# Tuning a minibinder against an HPt domain

The starting design is a 90-residue minibinder that lays two helices against an HPt domain-containing protein from Desulfovibrionaceae.

Target: MDTQAAMERLGIDPAGYAPILAVSAREIDKRLELCRAALADGNLADLALHAHTLKSTTSTIGAMKSAQYARSLEHAADAGKIDEAASHLRDLEKELRAVVCSIQAAQREITTTQPAGPTPRS

Starting design: SLEELAAEDEESKEEFMAIARRIRRSYRRKIREFNRRRREGKSSGELEAVRQRLIEQMEYFLEFFRDNASHYPDAVEIMREILREIRALA

Co-folded model of the target and the binder:
């Protein structure tokens, strides 16, 4: 995940980027569940919609490999290629778990490096 | 439960609104800096490059909100407002 490039594209600092990461991790988890349900129902229109959202979310936070898999999933769903879509969804899930773990690790690092209570540290 | 889903949706709405308001504050500060530099006589070529950069960055934010916060039109509208303000810079 290329967080520096993402912040530069958005014109924000780490303090502005952190809440975007937090909402993106929850959106990723939500959208993956929606993708799985849409695929199970054979609802390829919904699958393409959720894949499109995941492409936008992942590219915004600099998860470019995930964005590539989300694009492939969207394409397969639009083309009616259910087996290809299932394969791309598996690849996307694997990559997105790594992304969410990275976000959670970054958030834990922020929490552990900040003073707890009134400790004198600026 | 439907109450739990409604509460989670309200939390998500408030998070997107908070992000949008933070972006508005940050970019309005950038707009004020742009106008100050223009009044100080900075090169029109340098100012146009800054204006184009701000447009590009805000177009990214607008796309993100339209895709991820489409259910929260007030948040999307904040992005549109800022983009209009940037495009109006001379």
């Amino acid at each position: 995940m290329d967080t520096q490039a993402a912040m530069e594209r958005l014109g924000i600092d780490p303090a502005g980027y952190a809440p975007i990461l937090a909402v993106s991790a929850r959106e990723i988890d939500k959208r993956l569940e929606l993708c799985r349900a849409a695929l199970a129902d054979g609802n390829l229109a919904d699958l393409a919609l959720h894949a499109h959202t995941l492409k936008s979310t992942t590219s915004t936070i600099g998860a470019m490999k995930s964005a590539q898999y989300a694009r492939s999933l969207e394409h397969a769903a639009d083309a009616g290629k259910i087996d290809e879509a299932a394969s791309h969804l598996r690849d996307l899930e694997k990559e997105l778990r790594a992304v969410v773990c990275s976000i959670q690790a970054a958030q834990r690092e922020i929490t552990t490096t900040q003073p707890a209570g009134p400790t004198p540290r600026s | 439960s439907l109450e739990e889903l409604a509460a989670e949706d309200e939390e998500s709405k408030e998070e997107f609104m908070a992000i949008a308001r933070r972006i508005r504050r940050s970019y309005r500060r950038k707009i004020r800096e742009f106008n100050r530099r223009r009044r100080e006589g900075k090169s029109s070529g340098e100012l146009e490059a800054v204006r184009q950069r701000l447009i590009e960055q805000m177009e990214y934010f607008l796309e993100f909100f339209r895709d991820n916060a489409s259910h929260y039109p007030d948040a999307v509208e904040i992005m549109r407002e800022i983009l209009r303000e940037i495009r109006a810079l001379a």

The binder's first helix, including positions 12–30, runs along the target from L10 to R26. Its second, including positions 53–68, reaches from target E8 across I20 to S56, T57 and T60. All structures and outcomes here are computed and would need experimental confirmation.

## R22→Y

Binder R22 rests against target A15 and G16. Does R22→Y outperform the starting design in predicted binding?

Result: Yes, it outperforms, and becomes the working design. Tyrosine keeps that packing and hydrogen-bonds to target D13, while binder D67 gains a backbone bond to target T53. A flat ring probably suits these small residues, with its hydroxyl reaching the aspartate.

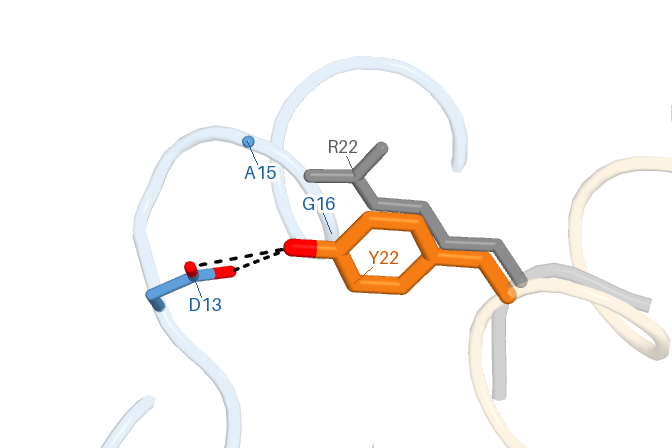
R22→Y beside target D13, A15 and G16, with the old side chain gray, the new orange and the target blue. Dashes in these pictures mark polar contacts in a single prediction; the description keeps to bonds found in a majority of the models.

## I19→M + Q57→M + F61→V

Binder I19 packs against target P19, I20 and V23, Q57 bonds to target E8's backbone, and F61 covers target L10, I12 and I20. Before these changes go on an order sheet, are they predicted to hurt binding?

Result: No, they are essentially neutral, and are not kept. M19 preserves the packing, M57 lies along target R9 to G11, and V61 reaches only target L10. Binder F64 picks up target I20, perhaps compensating.

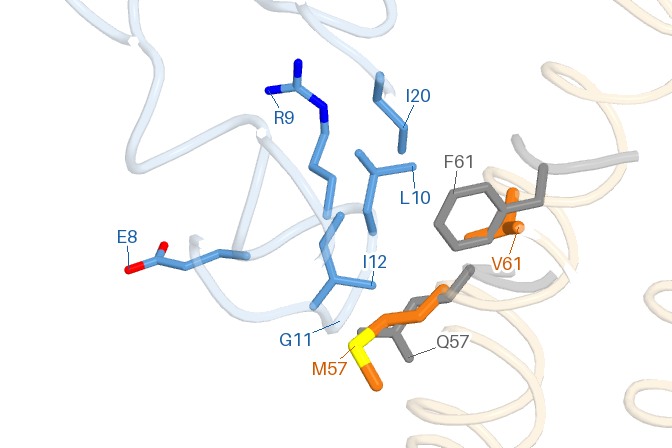
Q57→M and F61→V with target E8 through I12 and I20.

## Q57→K + E63→I + D67→P

Binder Q57 bonds to target E8's backbone, E63 grazes target S56, and D67 hydrogen-bonds to target H52, T53 and S56. Do these changes reduce predicted affinity?

Result: Yes, sharply. The hydrogen bonds from 57 and 67 vanish, as does binder N68's to target T57. Proline may distort the helix, though its share of the loss is unknown.

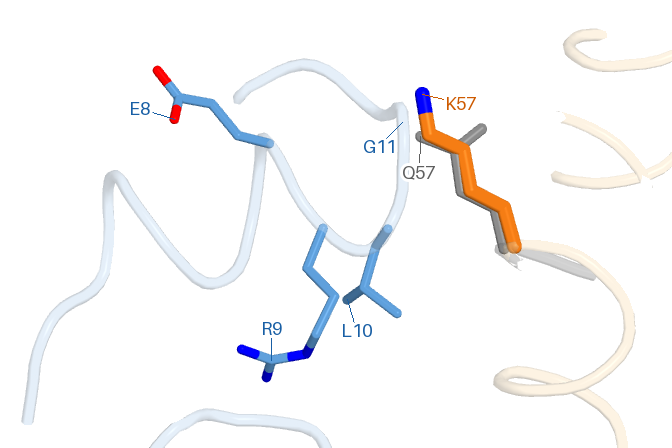
Q57→K with target E8, R9, L10 and G11.

## Y22→R + K30→E + Q57→E

Binder Y22 bonds to target D13, while K30 and Q57 bond to the backbone of target G11 and E8. Would you expect these changes to destabilise the complex?

Result: Yes, it is likely to be severely destabilised. No reliable binding arrangement emerges. Glutamate cannot donate hydrogen bonds to backbone carbonyls, which may compound the loss of tyrosine.

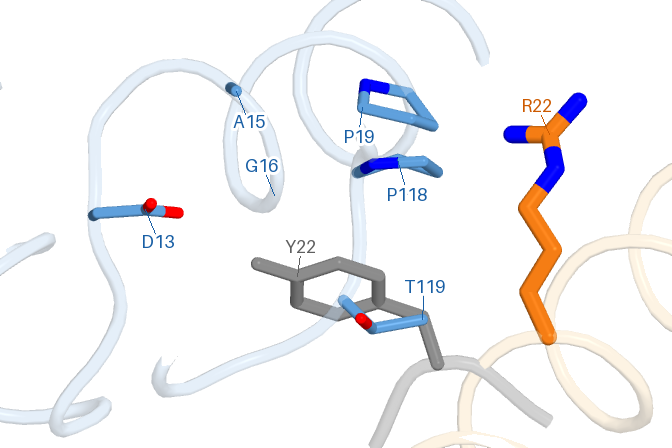
Y22→R with target D13, A15, G16, P19, P118 and T119.

## K30→S

Binder K30 reaches the backbone of G11, in a target loop. Is K30→S a weaker or stronger predicted partner?

Result: Weaker, it appears. Serine makes no lasting contact, and binder D67 loses its bonds to target H52 and T53. The new side chain is probably too short to reach the loop.

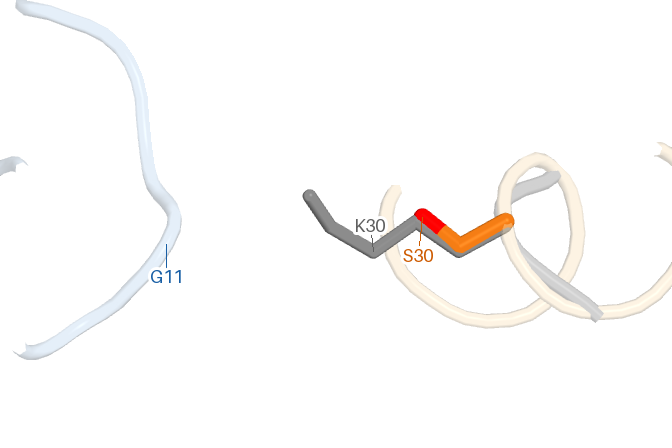
K30→S with target G11.

## I19→V + Q57→I + E63→L

Binder I19 sits on target P19, I20 and V23, Q57 bonds to target E8, and E63 brushes target S56. Do these changes undermine the working design's predicted binding?

Result: Yes, badly. The model cannot place the binder with confidence, leaving no contacts to explain the loss.

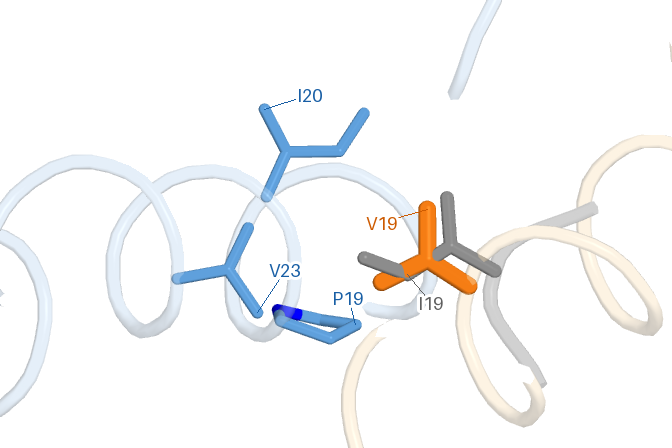
I19→V with target P19, I20 and V23.

## E15→W + K30→A + E63→W

Binder E15 packs on target V23 and forms a salt bridge with target R26. Binder K30 holds target G11, and E63 skims target S56. Does this variant outperform the working design in predicted binding?

Result: No, it underperforms by far, with no dependable placement. The new side chains can supply neither the salt bridge nor the loop bond, which plausibly contributes.

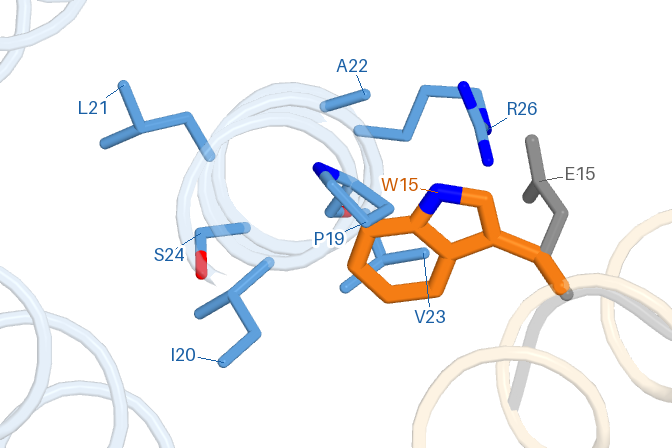
E15→W, overlaid on the earlier design's pose, with target P19 through S24 and R26.

## I19→P + Y60→I + N68→M

Binder I19 contacts target P19, I20 and V23, Y60 leans on target R9, and N68 bonds to target T57. Are these changes predicted to hurt binding?

Result: No, they are about neutral, and are left behind. Proline touches only target P19, and I60 moves onto target L10. M68 spreads across target V23, E27 and T57, so new packing may offset what is lost.

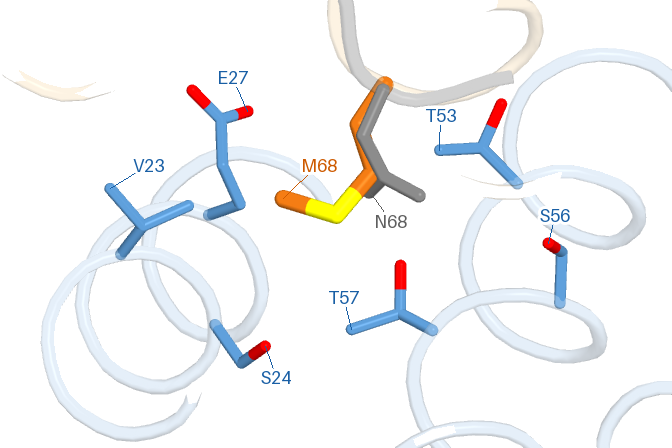
N68→M with target V23, S24, E27, T53, S56 and T57.

## S12→E + Y27→F + S70→E

Binder S12 grazes target E27, Y27 bonds to target L10's backbone, and S70, in a loop, has no stable contact. Do these changes reduce predicted affinity?

Result: No, they raise it, and all join the working design. The new residues touch the target lightly at most, and several hydrogen bonds disappear. However, binder Y60 gains target L10, and F64 gains target I20 and V23. Better nonpolar packing may explain the improvement, which cannot be assigned to one change.

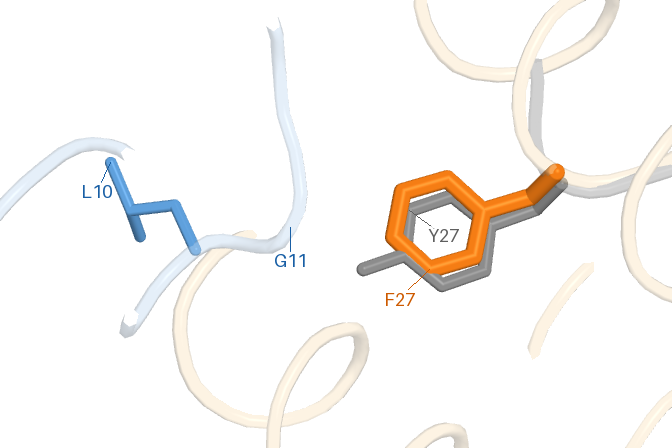
Y27→F with target L10 and G11.

## A90→N

A90, the binder's last residue, has no consistent target contact. Would you expect A90→N to destabilise the complex?

Result: No, stability likely stays the same, and alanine remains. Asparagine also sits clear of the interface.

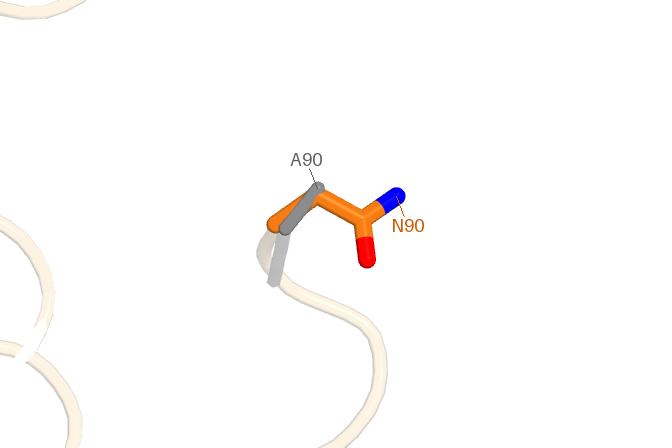
A90→N, with no target residue close enough to draw.

## E15→N + K30→R + E63→N

Binder E15 pairs with target R26, K30 bonds to target G11, and E63 brushes target H52 and S56. Is this variant a weaker or stronger predicted partner?

Result: Much weaker, it appears. Arginine preserves the loop bond, but N15 only grazes target V23 and R26. The missing salt bridge is a plausible cause.

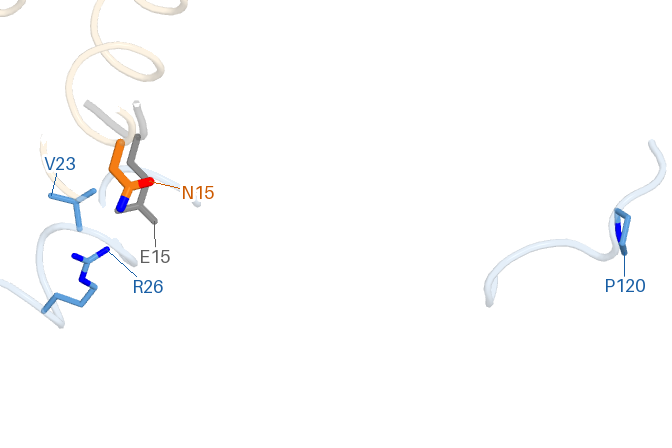
E15→N with target V23, R26 and P120.

## E15→I + Y22→F + E63→I

Binder E15 and Y22 engage target R26 and D13, while E63 lies near target H52 and S56. Do these changes undermine predicted binding?

Result: Yes, severely. I15 and F22 retain the packing but lose the salt bridge and hydrogen bond, suggesting that nonpolar contact alone is insufficient here.

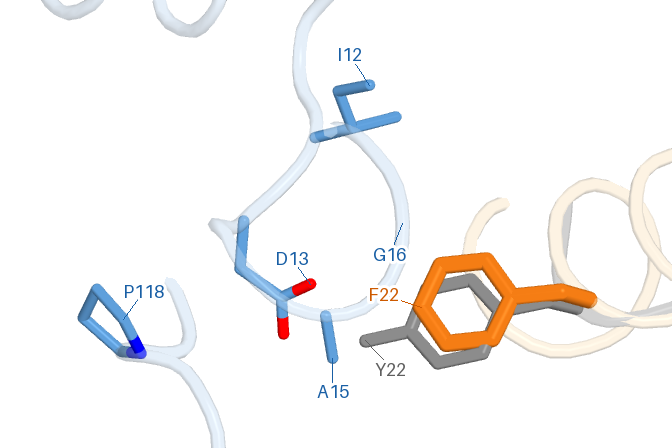
Y22→F with target I12, D13, A15, G16 and P118.

## E12→I + I19→L + E70→Y

Binder E12 has no firm contact, I19 covers target P19, I20 and V23, and E70 skims target R31. Does this variant outperform the working design in predicted binding?

Result: No, it falls far short. Isoleucine at 12 gains target R26, while L19 loses target V23. These small shifts hardly explain the drop, though removing negative charge near target arginines might matter.

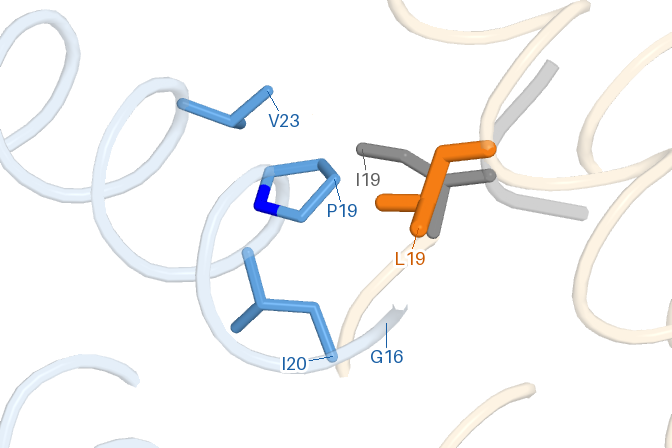
I19→L with target G16, P19, I20 and V23.

## Y22→F

Binder Y22 rests on target A15 and G16 and bonds to target D13. Is removing just its hydroxyl predicted to hurt binding?

Result: Yes, predicted binding suffers. The ring still packs, so the lost bond to D13 is the likely cause.

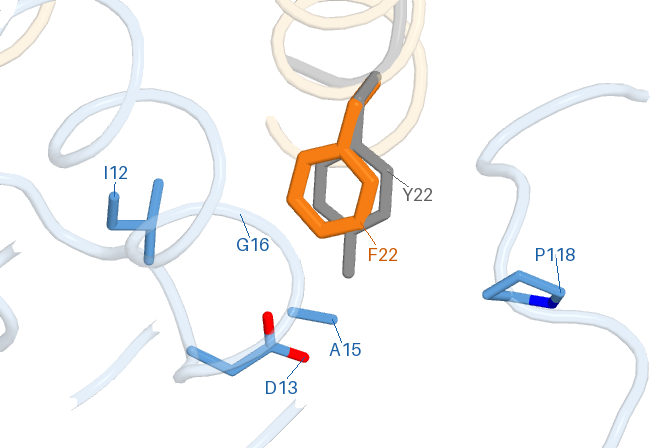
Y22→F with target I12, D13, A15, G16 and P118.

## F16→H + K30→E + D67→I

Binder F16 packs against target V23, while K30 and D67 bond to target G11 and S56. Do these changes reduce predicted affinity?

Result: Yes, greatly. H16 and I67 still pack, but both bonds go, along with binder N68's to target T57. Losing polar anchors on both helices probably contributes.

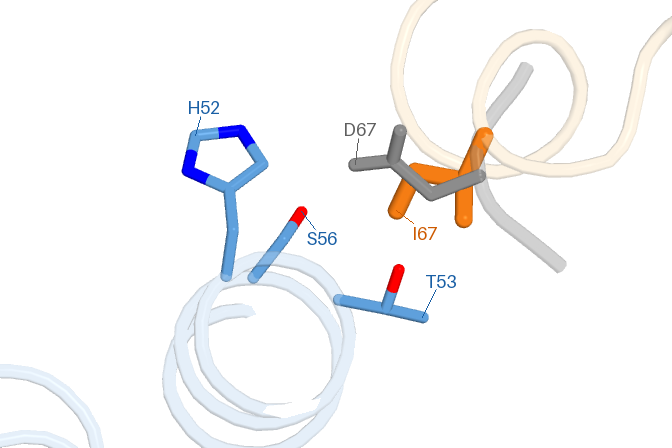
D67→I with target H52, T53 and S56.

## F16→H

Binder F16 lies against target V23. Would you expect F16→H alone to destabilise the complex?

Result: Yes, it is likely destabilised, though less than with the preceding combination. Histidine still touches V23, while binder N68 slips off target E27. A smaller, polar ring probably suits valine less well.

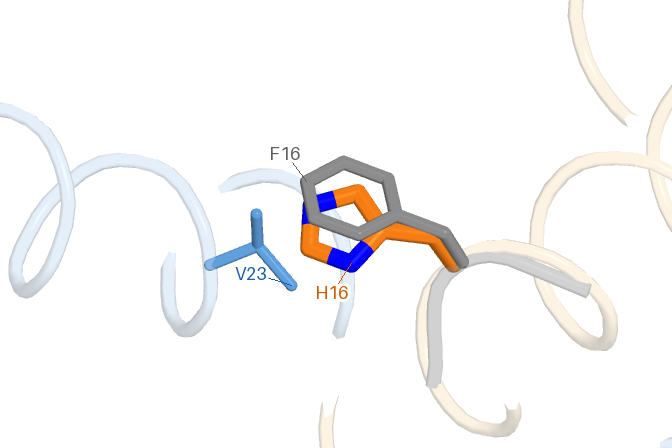
F16→H with target V23.

## Y22→F + S26→P + F61→Y

Binder Y22 bonds to target D13, S26 brushes target G11, and F61 covers target L10, I12 and I20. Is this variant a weaker or stronger predicted partner?

Result: Far weaker, it appears. The D13 bond goes, and Y61 bonds to target L10's backbone but leaves target I12 and I20. Proline may also bend the first helix.

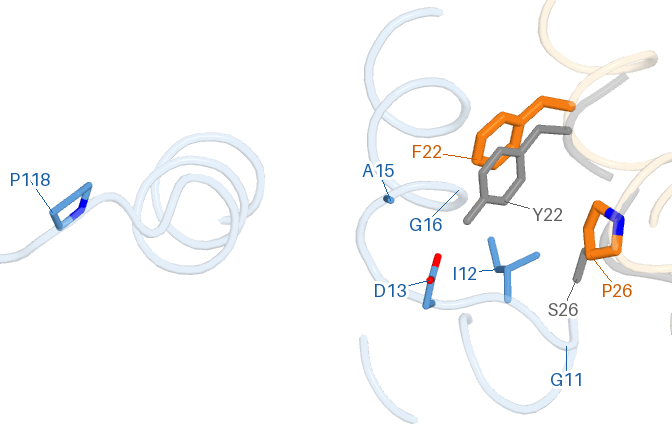
Y22→F and S26→P with target G11, I12, D13, A15, G16 and P118.

## E14→R + Q57→N + Y60→I

Binder E14 makes no regular contact, Q57 packs on target L10, and Y60 on target R9 and L10. Do these changes undermine the working design's predicted binding?

Result: No, they build on it, and all are kept. N57 adds a bond to target R9's backbone, I60 preserves the packing, and R14 stays clear. Binder F27 settles onto target G11. A closer fit here may help, although no change is isolated.

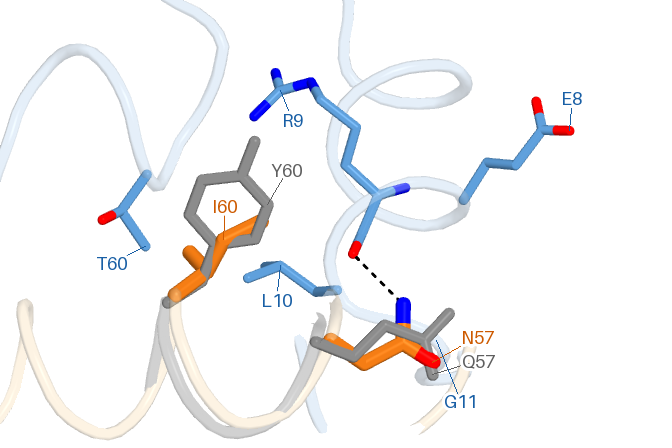
Q57→N and Y60→I with target E8 through G11 and T60.

## The final design

The best design carries S12→E + E14→R + R22→Y + Y27→F + Q57→N + Y60→I + S70→E. Its predicted binding is far better than the start's, with a confidently modelled interface. Binder E12 now forms a salt bridge with target K30, despite the like charge of target E27 nearby.

Final design: SLEELAAEDEEEKREFMAIARYIRRSFRRKIREFNRRRREGKSSGELEAVRQRLIENMEIFLEFFRDNAEHYPDAVEIMREILREIRALA

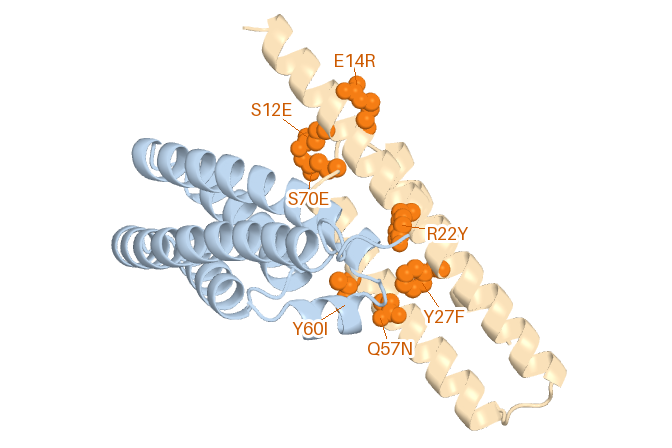
The final complex, target pale blue and binder pale orange, with changed side chains as orange spheres.

## What this target wants

The predictions favor a nonpolar centre: binder F16, I19, F61 and F64 over the target's L10, I12, P19, I20 and V23, with I60 beside target R9 and L10. Positions 19 and 61 tolerate smaller residues in some combinations.

Around that centre, they favor polar side chains with the right reach. Single changes support tyrosine at binder 22 for target D13 and lysine at binder 30 for target G11's backbone. The evidence is less direct for binder E15 against target R26, N57 against target R9's backbone, D67 against target H52 and S56, and N68 against target T57.

The predictions argue against removing the binder's Y22 hydroxyl, shortening its K30 to serine or replacing its F16 with histidine. Every variant replacing binder E15, E63 or D67 also fares much worse, but always alongside other changes, so those warnings are less certain.